The target is RelE, the toxin of a toxin-antitoxin addiction module from Alphaproteobacteria. The site spans a helical face, a strand near the N-terminus, and a second strand with its neighboring loops. The binder is a nanobody, numbered sequentially along its chain rather than by an antibody scheme.

Target sequence: MDKAPVHTVVATLAFQKRAKALGVSEAELNAIYDLYQSNPGFGKVEPRTGGLRKGRVAKAATGKSGGYRVFSFFADAANPVFLLWMIDKTDDDSLTGEQKNAFKAALAKLKKELRK

Starting nanobody: QVQLQESGGGLVQAGGSLRLSCKASGITYRIKGMTWYRQAPGKERELVALINSEGAIITVDSVKGRFTISRDNVQNTVYLEMNNLKPEDTAVYYCNAGLFGVRVNYWGQGTQVTVSS

Nothing here is measured in a lab: the structures and the outcome of every swap are computed predictions.

At the start, the binder's CDR2 lies over the target's helix around A27, A31 and D34, and also reaches target A58. Binder K32, in CDR1, forms a salt bridge with target D34, while CDR3 runs alongside target residues D2 to V6. Every swap is made in the binder and compared with the baseline, the best design so far.

## Round 1: T59E

T59E, compared with the baseline, is predicted to preserve affinity for the target. This CDR2 residue hydrogen bonds to target A58 backbone to backbone, and glutamate keeps that bond, which may explain the tolerance. A few contacts disappear elsewhere, including the hydrogen bond from binder N52 to target D34. The starting design remains the baseline.

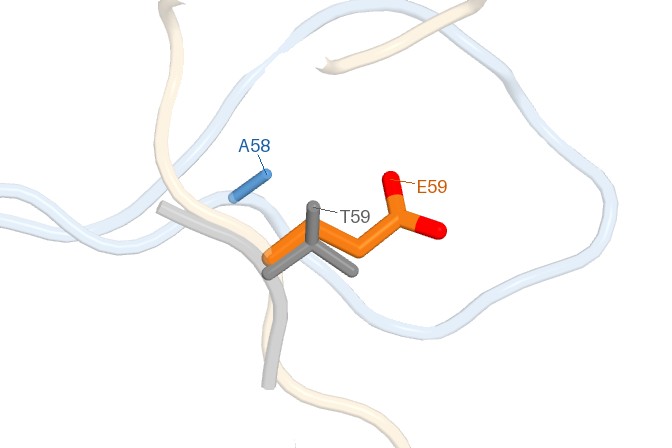
T59E beside target A58, with the old side chain in gray, the new one in orange and the target in blue. Here and below, any dashes link polar atoms that lie close in one sampled model; the discussion ignores those that don't recur across predictions.

## Round 2: E54V and V104M

Against the target, the E54V, V104M variant performs worse than the baseline in the prediction. In CDR2, E54 rests on target A27 and hydrogen bonds to N30, a bond that a valine side chain cannot make. In CDR3, V104 lies against target K3 and A4, and methionine is longer and more flexible. The variant has no reliable modelled position, and either swap could be responsible. Neither is kept.

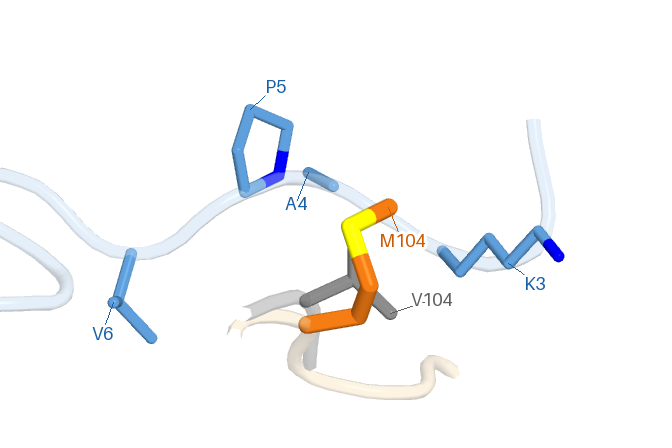
V104M with target K3, A4, P5 and V6.

## Round 3: E54S and N105M

Grafting E54S and N105M onto the baseline loosens its predicted grip on the target. Serine may be too short to reach target N30. In CDR3, N105 bonds to the backbone of target A4 and to S38, and methionine gives up its polar amide. With the new contacts uncertain, the two effects cannot be separated, and both swaps are dropped.

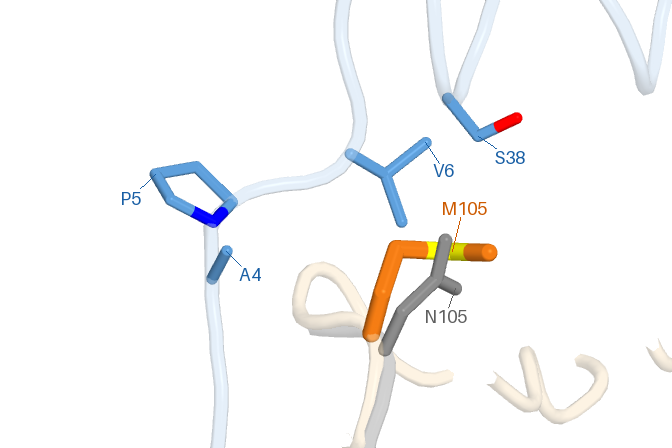
N105M with target A4, P5, V6 and S38.

## Round 4: L50V

L50V is predicted to reduce affinity relative to the baseline. The CDR2 leucine sits against A31 and D34 on the target's helix. Valine is also nonpolar but shorter, so it may leave a gap, although the model cannot place the variant firmly enough to show one. Leucine stays.

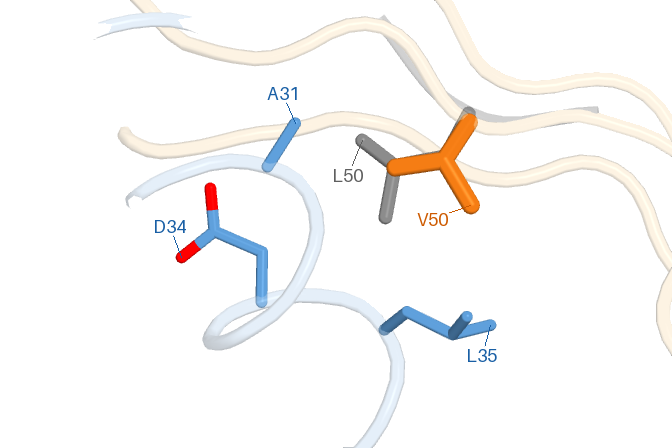
L50V, laid onto the earlier design's pose, with target A31, D34 and L35.

## Round 5: L50I

The L50I variant is modelled to perform worse against the target than the baseline, again without a dependable arrangement. Isoleucine matches leucine in size, so lost volume cannot be the whole explanation. Both isoleucine and valine branch next to the backbone, which suggests that leucine's shape suits the surface at target A31 and D34. The baseline stands.

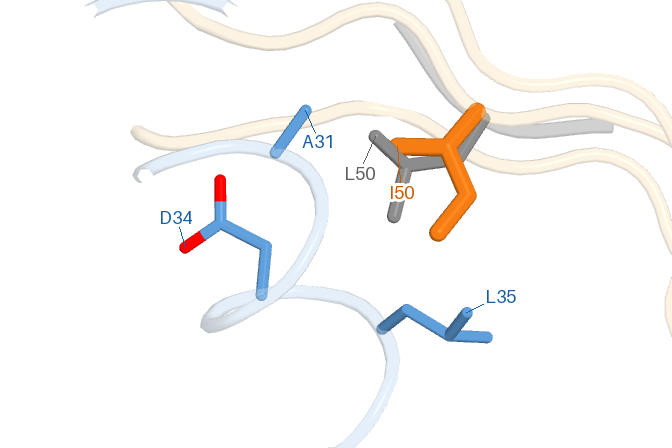
L50I with target A31, D34 and L35.

## Round 6: I58F

Grafting on I58F weakens the baseline's computed grip. This CDR2 isoleucine touches both target A31 on the helix and target V57 on the second strand. A rigid aromatic ring may fit poorly between them, but the variant's placement is too uncertain to confirm a clash. The swap is discarded.

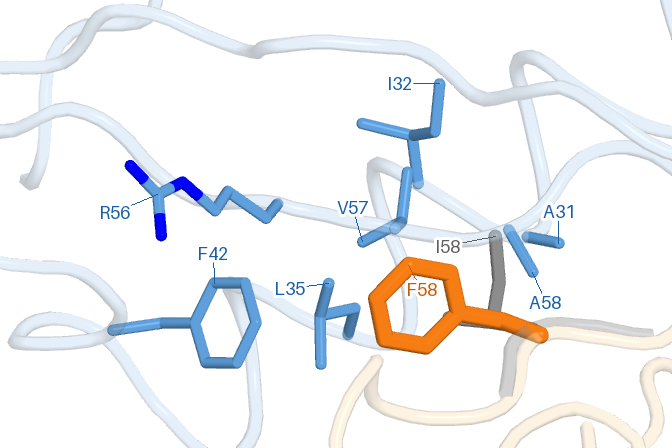
I58F, laid onto the earlier design's pose, with target residues including A31, I32, L35 and V57.

## Round 7: N52E and Y106H

N52E with Y106H is predicted to lower affinity. N52, in CDR2, hydrogen bonds to target D34, and glutamate would bring a negative charge close to that aspartate. Y106, in CDR3, leans on target K3, where histidine offers a smaller ring. Repulsion and lost packing are both plausible, but no trustworthy complex emerges to distinguish them. Neither swap goes forward.

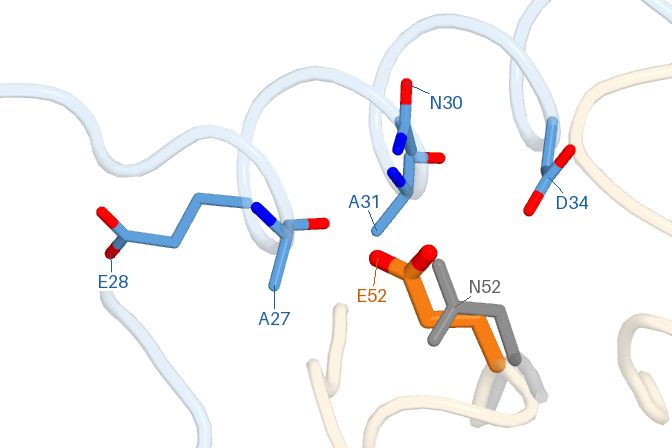
N52E, laid onto the earlier design's pose, with target A27, E28, N30, A31 and D34.

## Round 8: I57L and R103E

The I57L, R103E variant performs far worse than the baseline in the computation. Binder I57, in CDR2, only grazes target A60. R103, in CDR3, bonds to target V6 through its backbone, which glutamate could also do. The charge reversal might matter, but the old contacts do not explain so large a drop and the new ones are unresolved. Both swaps are set aside.

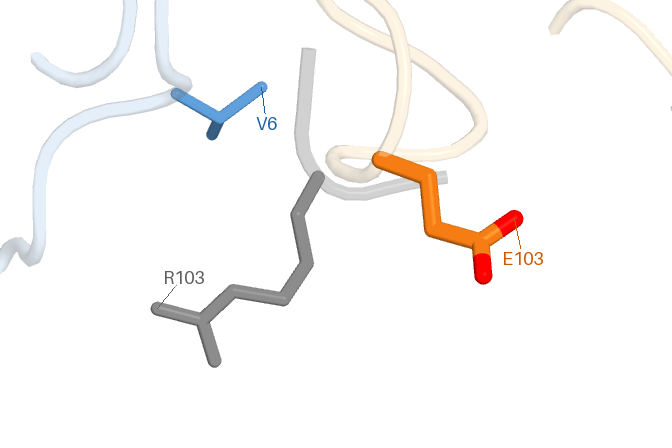
R103E, laid onto the earlier design's pose, beside target V6.

## Round 9: A56F and I57V

Grafting A56F and I57V onto the baseline is expected to loosen its grip. Binder A56, in CDR2, meets target A27, and two alanines in contact may leave little room for a phenyl ring. I57V trims a side chain that hardly reaches the target. Crowding is a reasonable guess, but the pair is tested together and yields no clear binding arrangement. The baseline is unchanged.

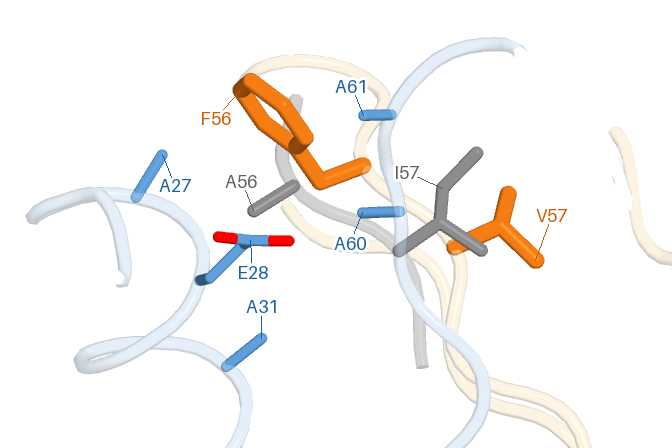
A56F and I57V with target A27, E28, A31, A60 and A61.

## Round 10: L50V and E54V

L50V with E54V is predicted to reduce affinity. The pair shortens the side chain facing target A31 and D34 and removes the group that bonds to N30, and the model finds no convincing placement. L50V already loses ground alone, so this says little about E54V. Neither is retained.

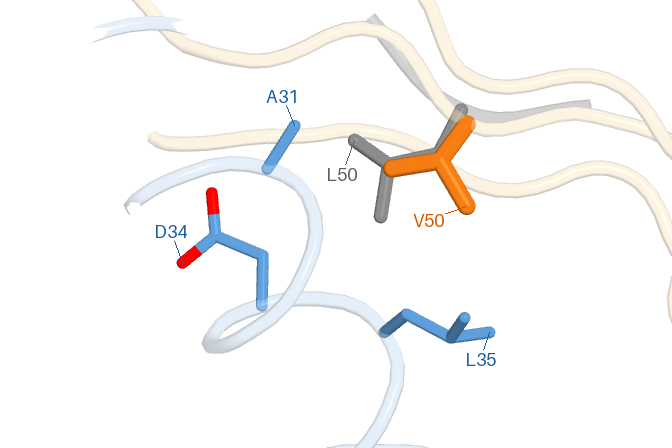
L50V with target A31, D34 and L35.

## Round 11: E54S and V104E

Against the target, the E54S, V104E variant is computed to perform worse than the baseline. Glutamate at 104 might seem a good partner for target K3, but it replaces a compact nonpolar side chain lying on K3 and A4. Serine meanwhile puts the bond to target N30 at risk. No reliable structure shows which matters, and both are dropped.

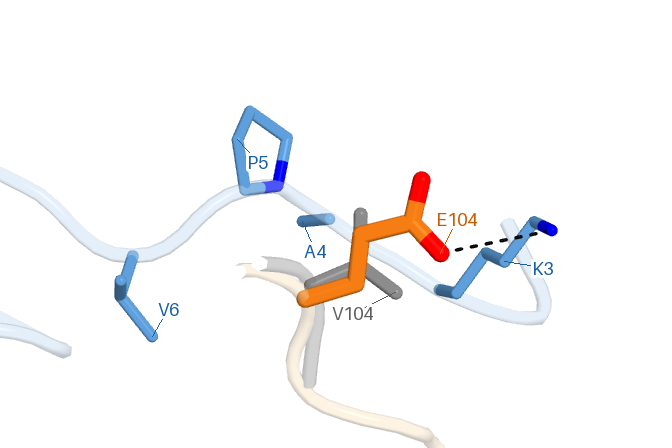
V104E with target K3, A4, P5 and V6.

## Round 12: T59F and N105H

Grafting T59F and N105H onto the baseline improves its predicted grip. F59 keeps the backbone bond to target A58 and adds contact with A60. H105 keeps the backbone bond to target A4 and trades the hydrogen bond to S38 for one to the backbone of P5, while nestling against A4, V6 and S38. A ring that can both pack and hydrogen bond seems suited to this junction of strand and helix, though neither swap is isolated.

Elsewhere, binder Y37 moves its hydrogen bond from target N39 to S38, binder L47 takes over from V60 against target F42, and binder N52 loses its bond to target D34. Both swaps enter the baseline.

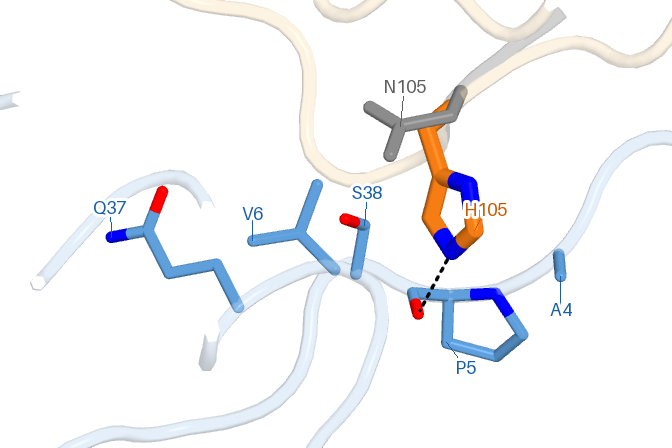
N105H with target A4, P5, V6, Q37 and S38.

## Round 13: L50F and I58V

L50F with I58V is predicted to reduce affinity sharply. In the current baseline, L50 covers target A31, D34 and L35, while I58 touches target A31, I32 and V57. Enlarging one and shrinking the other may spoil a closely fitted nonpolar patch, though the variant cannot be positioned with confidence. Both original residues stay.

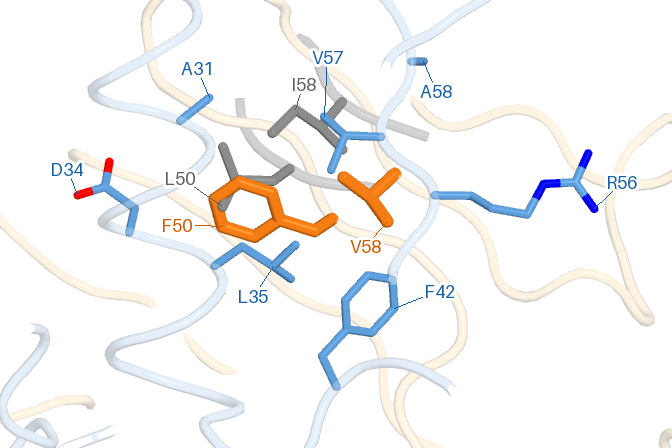
L50F and I58V with target residues including A31, D34, L35 and V57.

## Round 14: F100Y

The F100Y variant is modelled to perform better against the target than the baseline. The swap adds a hydroxyl to a CDR3 ring, yet neither residue makes a persistent contact with the target. The contacts therefore do not explain the gain, and an effect on the loop's shape is only a guess. Y100 joins the baseline.

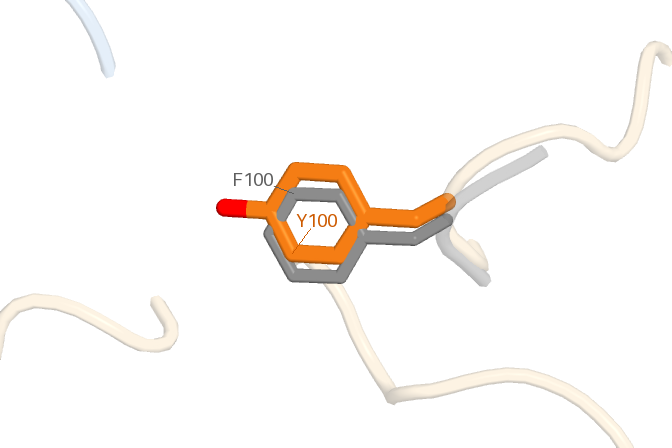
F100Y, with no target residue close enough to be drawn.

## Round 15: E54G and H105R

Grafting on E54G and H105R greatly loosens the predicted grip. Glycine removes the side chain that touches target A27 and bonds to N30, and it makes the backbone more flexible. Arginine replaces the compact ring against target A4, V6 and S38 with a long, charged chain. The resulting complex is too uncertain to assign blame, and neither swap is kept.

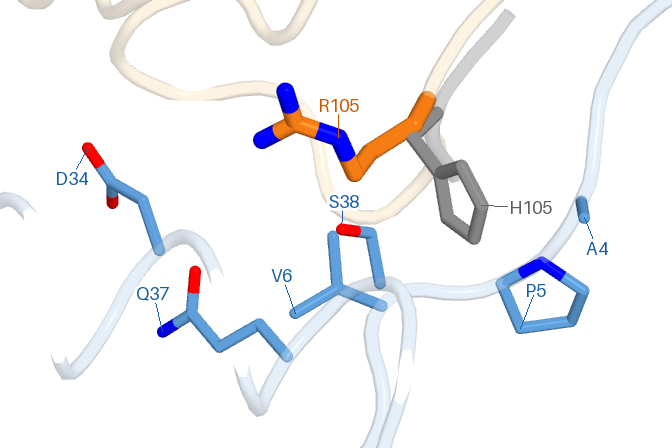
H105R with target A4, P5, V6, D34, Q37 and S38.

## Round 16: G33W and F59E

G33W with F59E is predicted to enhance affinity by a large margin. In CDR1, glycine makes no lasting contact, whereas tryptophan lies against target D34 and S38. E59 keeps both the backbone bond to target A58 and the contact with A60. Since glutamate at 59 makes little difference in round 1, tryptophan filling space beside the helix is the likelier cause, but it is not tested alone.

Nearby, binder N52 regains its bond to target D34, binder Y37 returns its hydrogen bond to target N39, and binder I58 reaches target L35. Some packing by binder K32 and Y37 is lost. Both swaps are carried forward.

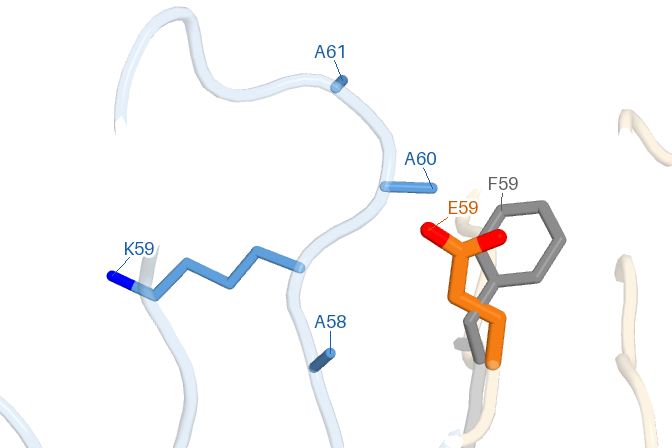
F59E with target A58, K59, A60 and A61.

## Round 17: I57V

The I57V variant performs on par with the baseline in the prediction. Isoleucine now rests on target A60, and valine does the same, so the extra carbon seems dispensable. This points toward A56F as the problem in round 9, although the background differs. The baseline keeps isoleucine.

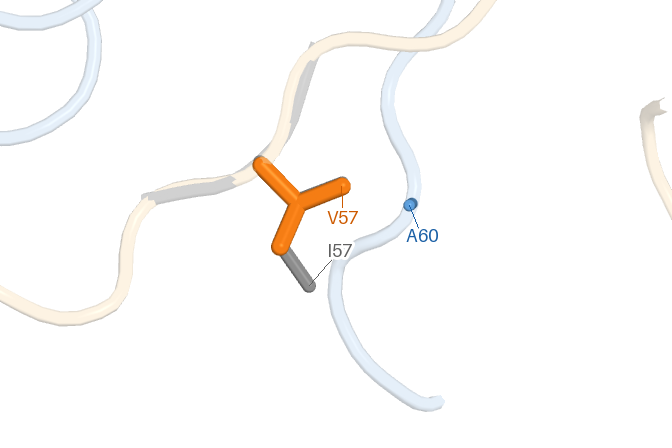
I57V beside target A60.

## What the target wants

The best design is the one from round 16, carrying G33W, T59E, F100Y and N105H. Its interface is modelled with confidence, and it is predicted to bind far better than the starting nanobody.

Best design: QVQLQESGGGLVQAGGSLRLSCKASGITYRIKWMTWYRQAPGKERELVALINSEGAIIEVDSVKGRFTISRDNVQNTVYLEMNNLKPEDTAVYYCNAGLYGVRVHYWGQGTQVTVSS

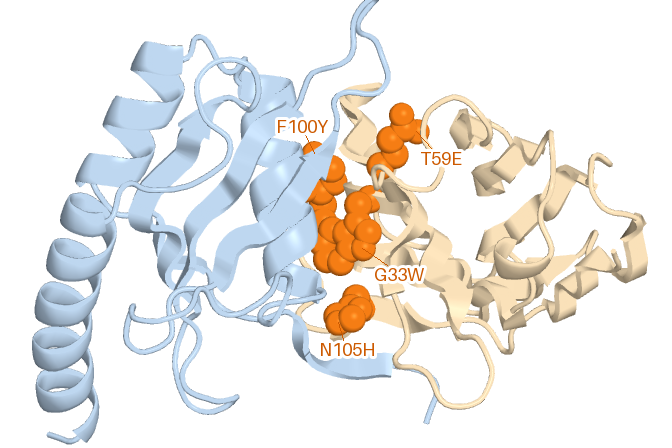
The whole final complex, with the target in pale blue, the binder in pale orange and the side chains that differ from the start as orange spheres.

On the target's helix, the predictions favor closely fitted aliphatic side chains: binder L50 and I58 around target A31 and L35, and a small residue at binder 56 facing A27. Beside these, the best design lays W33 against target D34 and S38. It meets target D34 with binder K32 and N52, and target N30 with binder E54. Every variant replacing E54 fares worse, though each also carries another swap.

Along the target's strands, the predictions favor keeping the backbone bonds from binder 103, 105 and 107 to target V6, A4 and D2, and from binder 59 to target A58. Position 59 accepts quite different side chains, and 57 takes isoleucine or valine. The best design pairs V104 with H105 against the N-terminal strand, and tyrosine is favored at 100 for reasons the contacts do not reveal.

The clearest swaps to avoid are valine or isoleucine at binder 50 and phenylalanine at 58. On the weaker evidence of paired swaps, the predictions also discourage bulk at 50 or 56, an acid at 52 or 103, and long, flexible side chains at 104 or 105.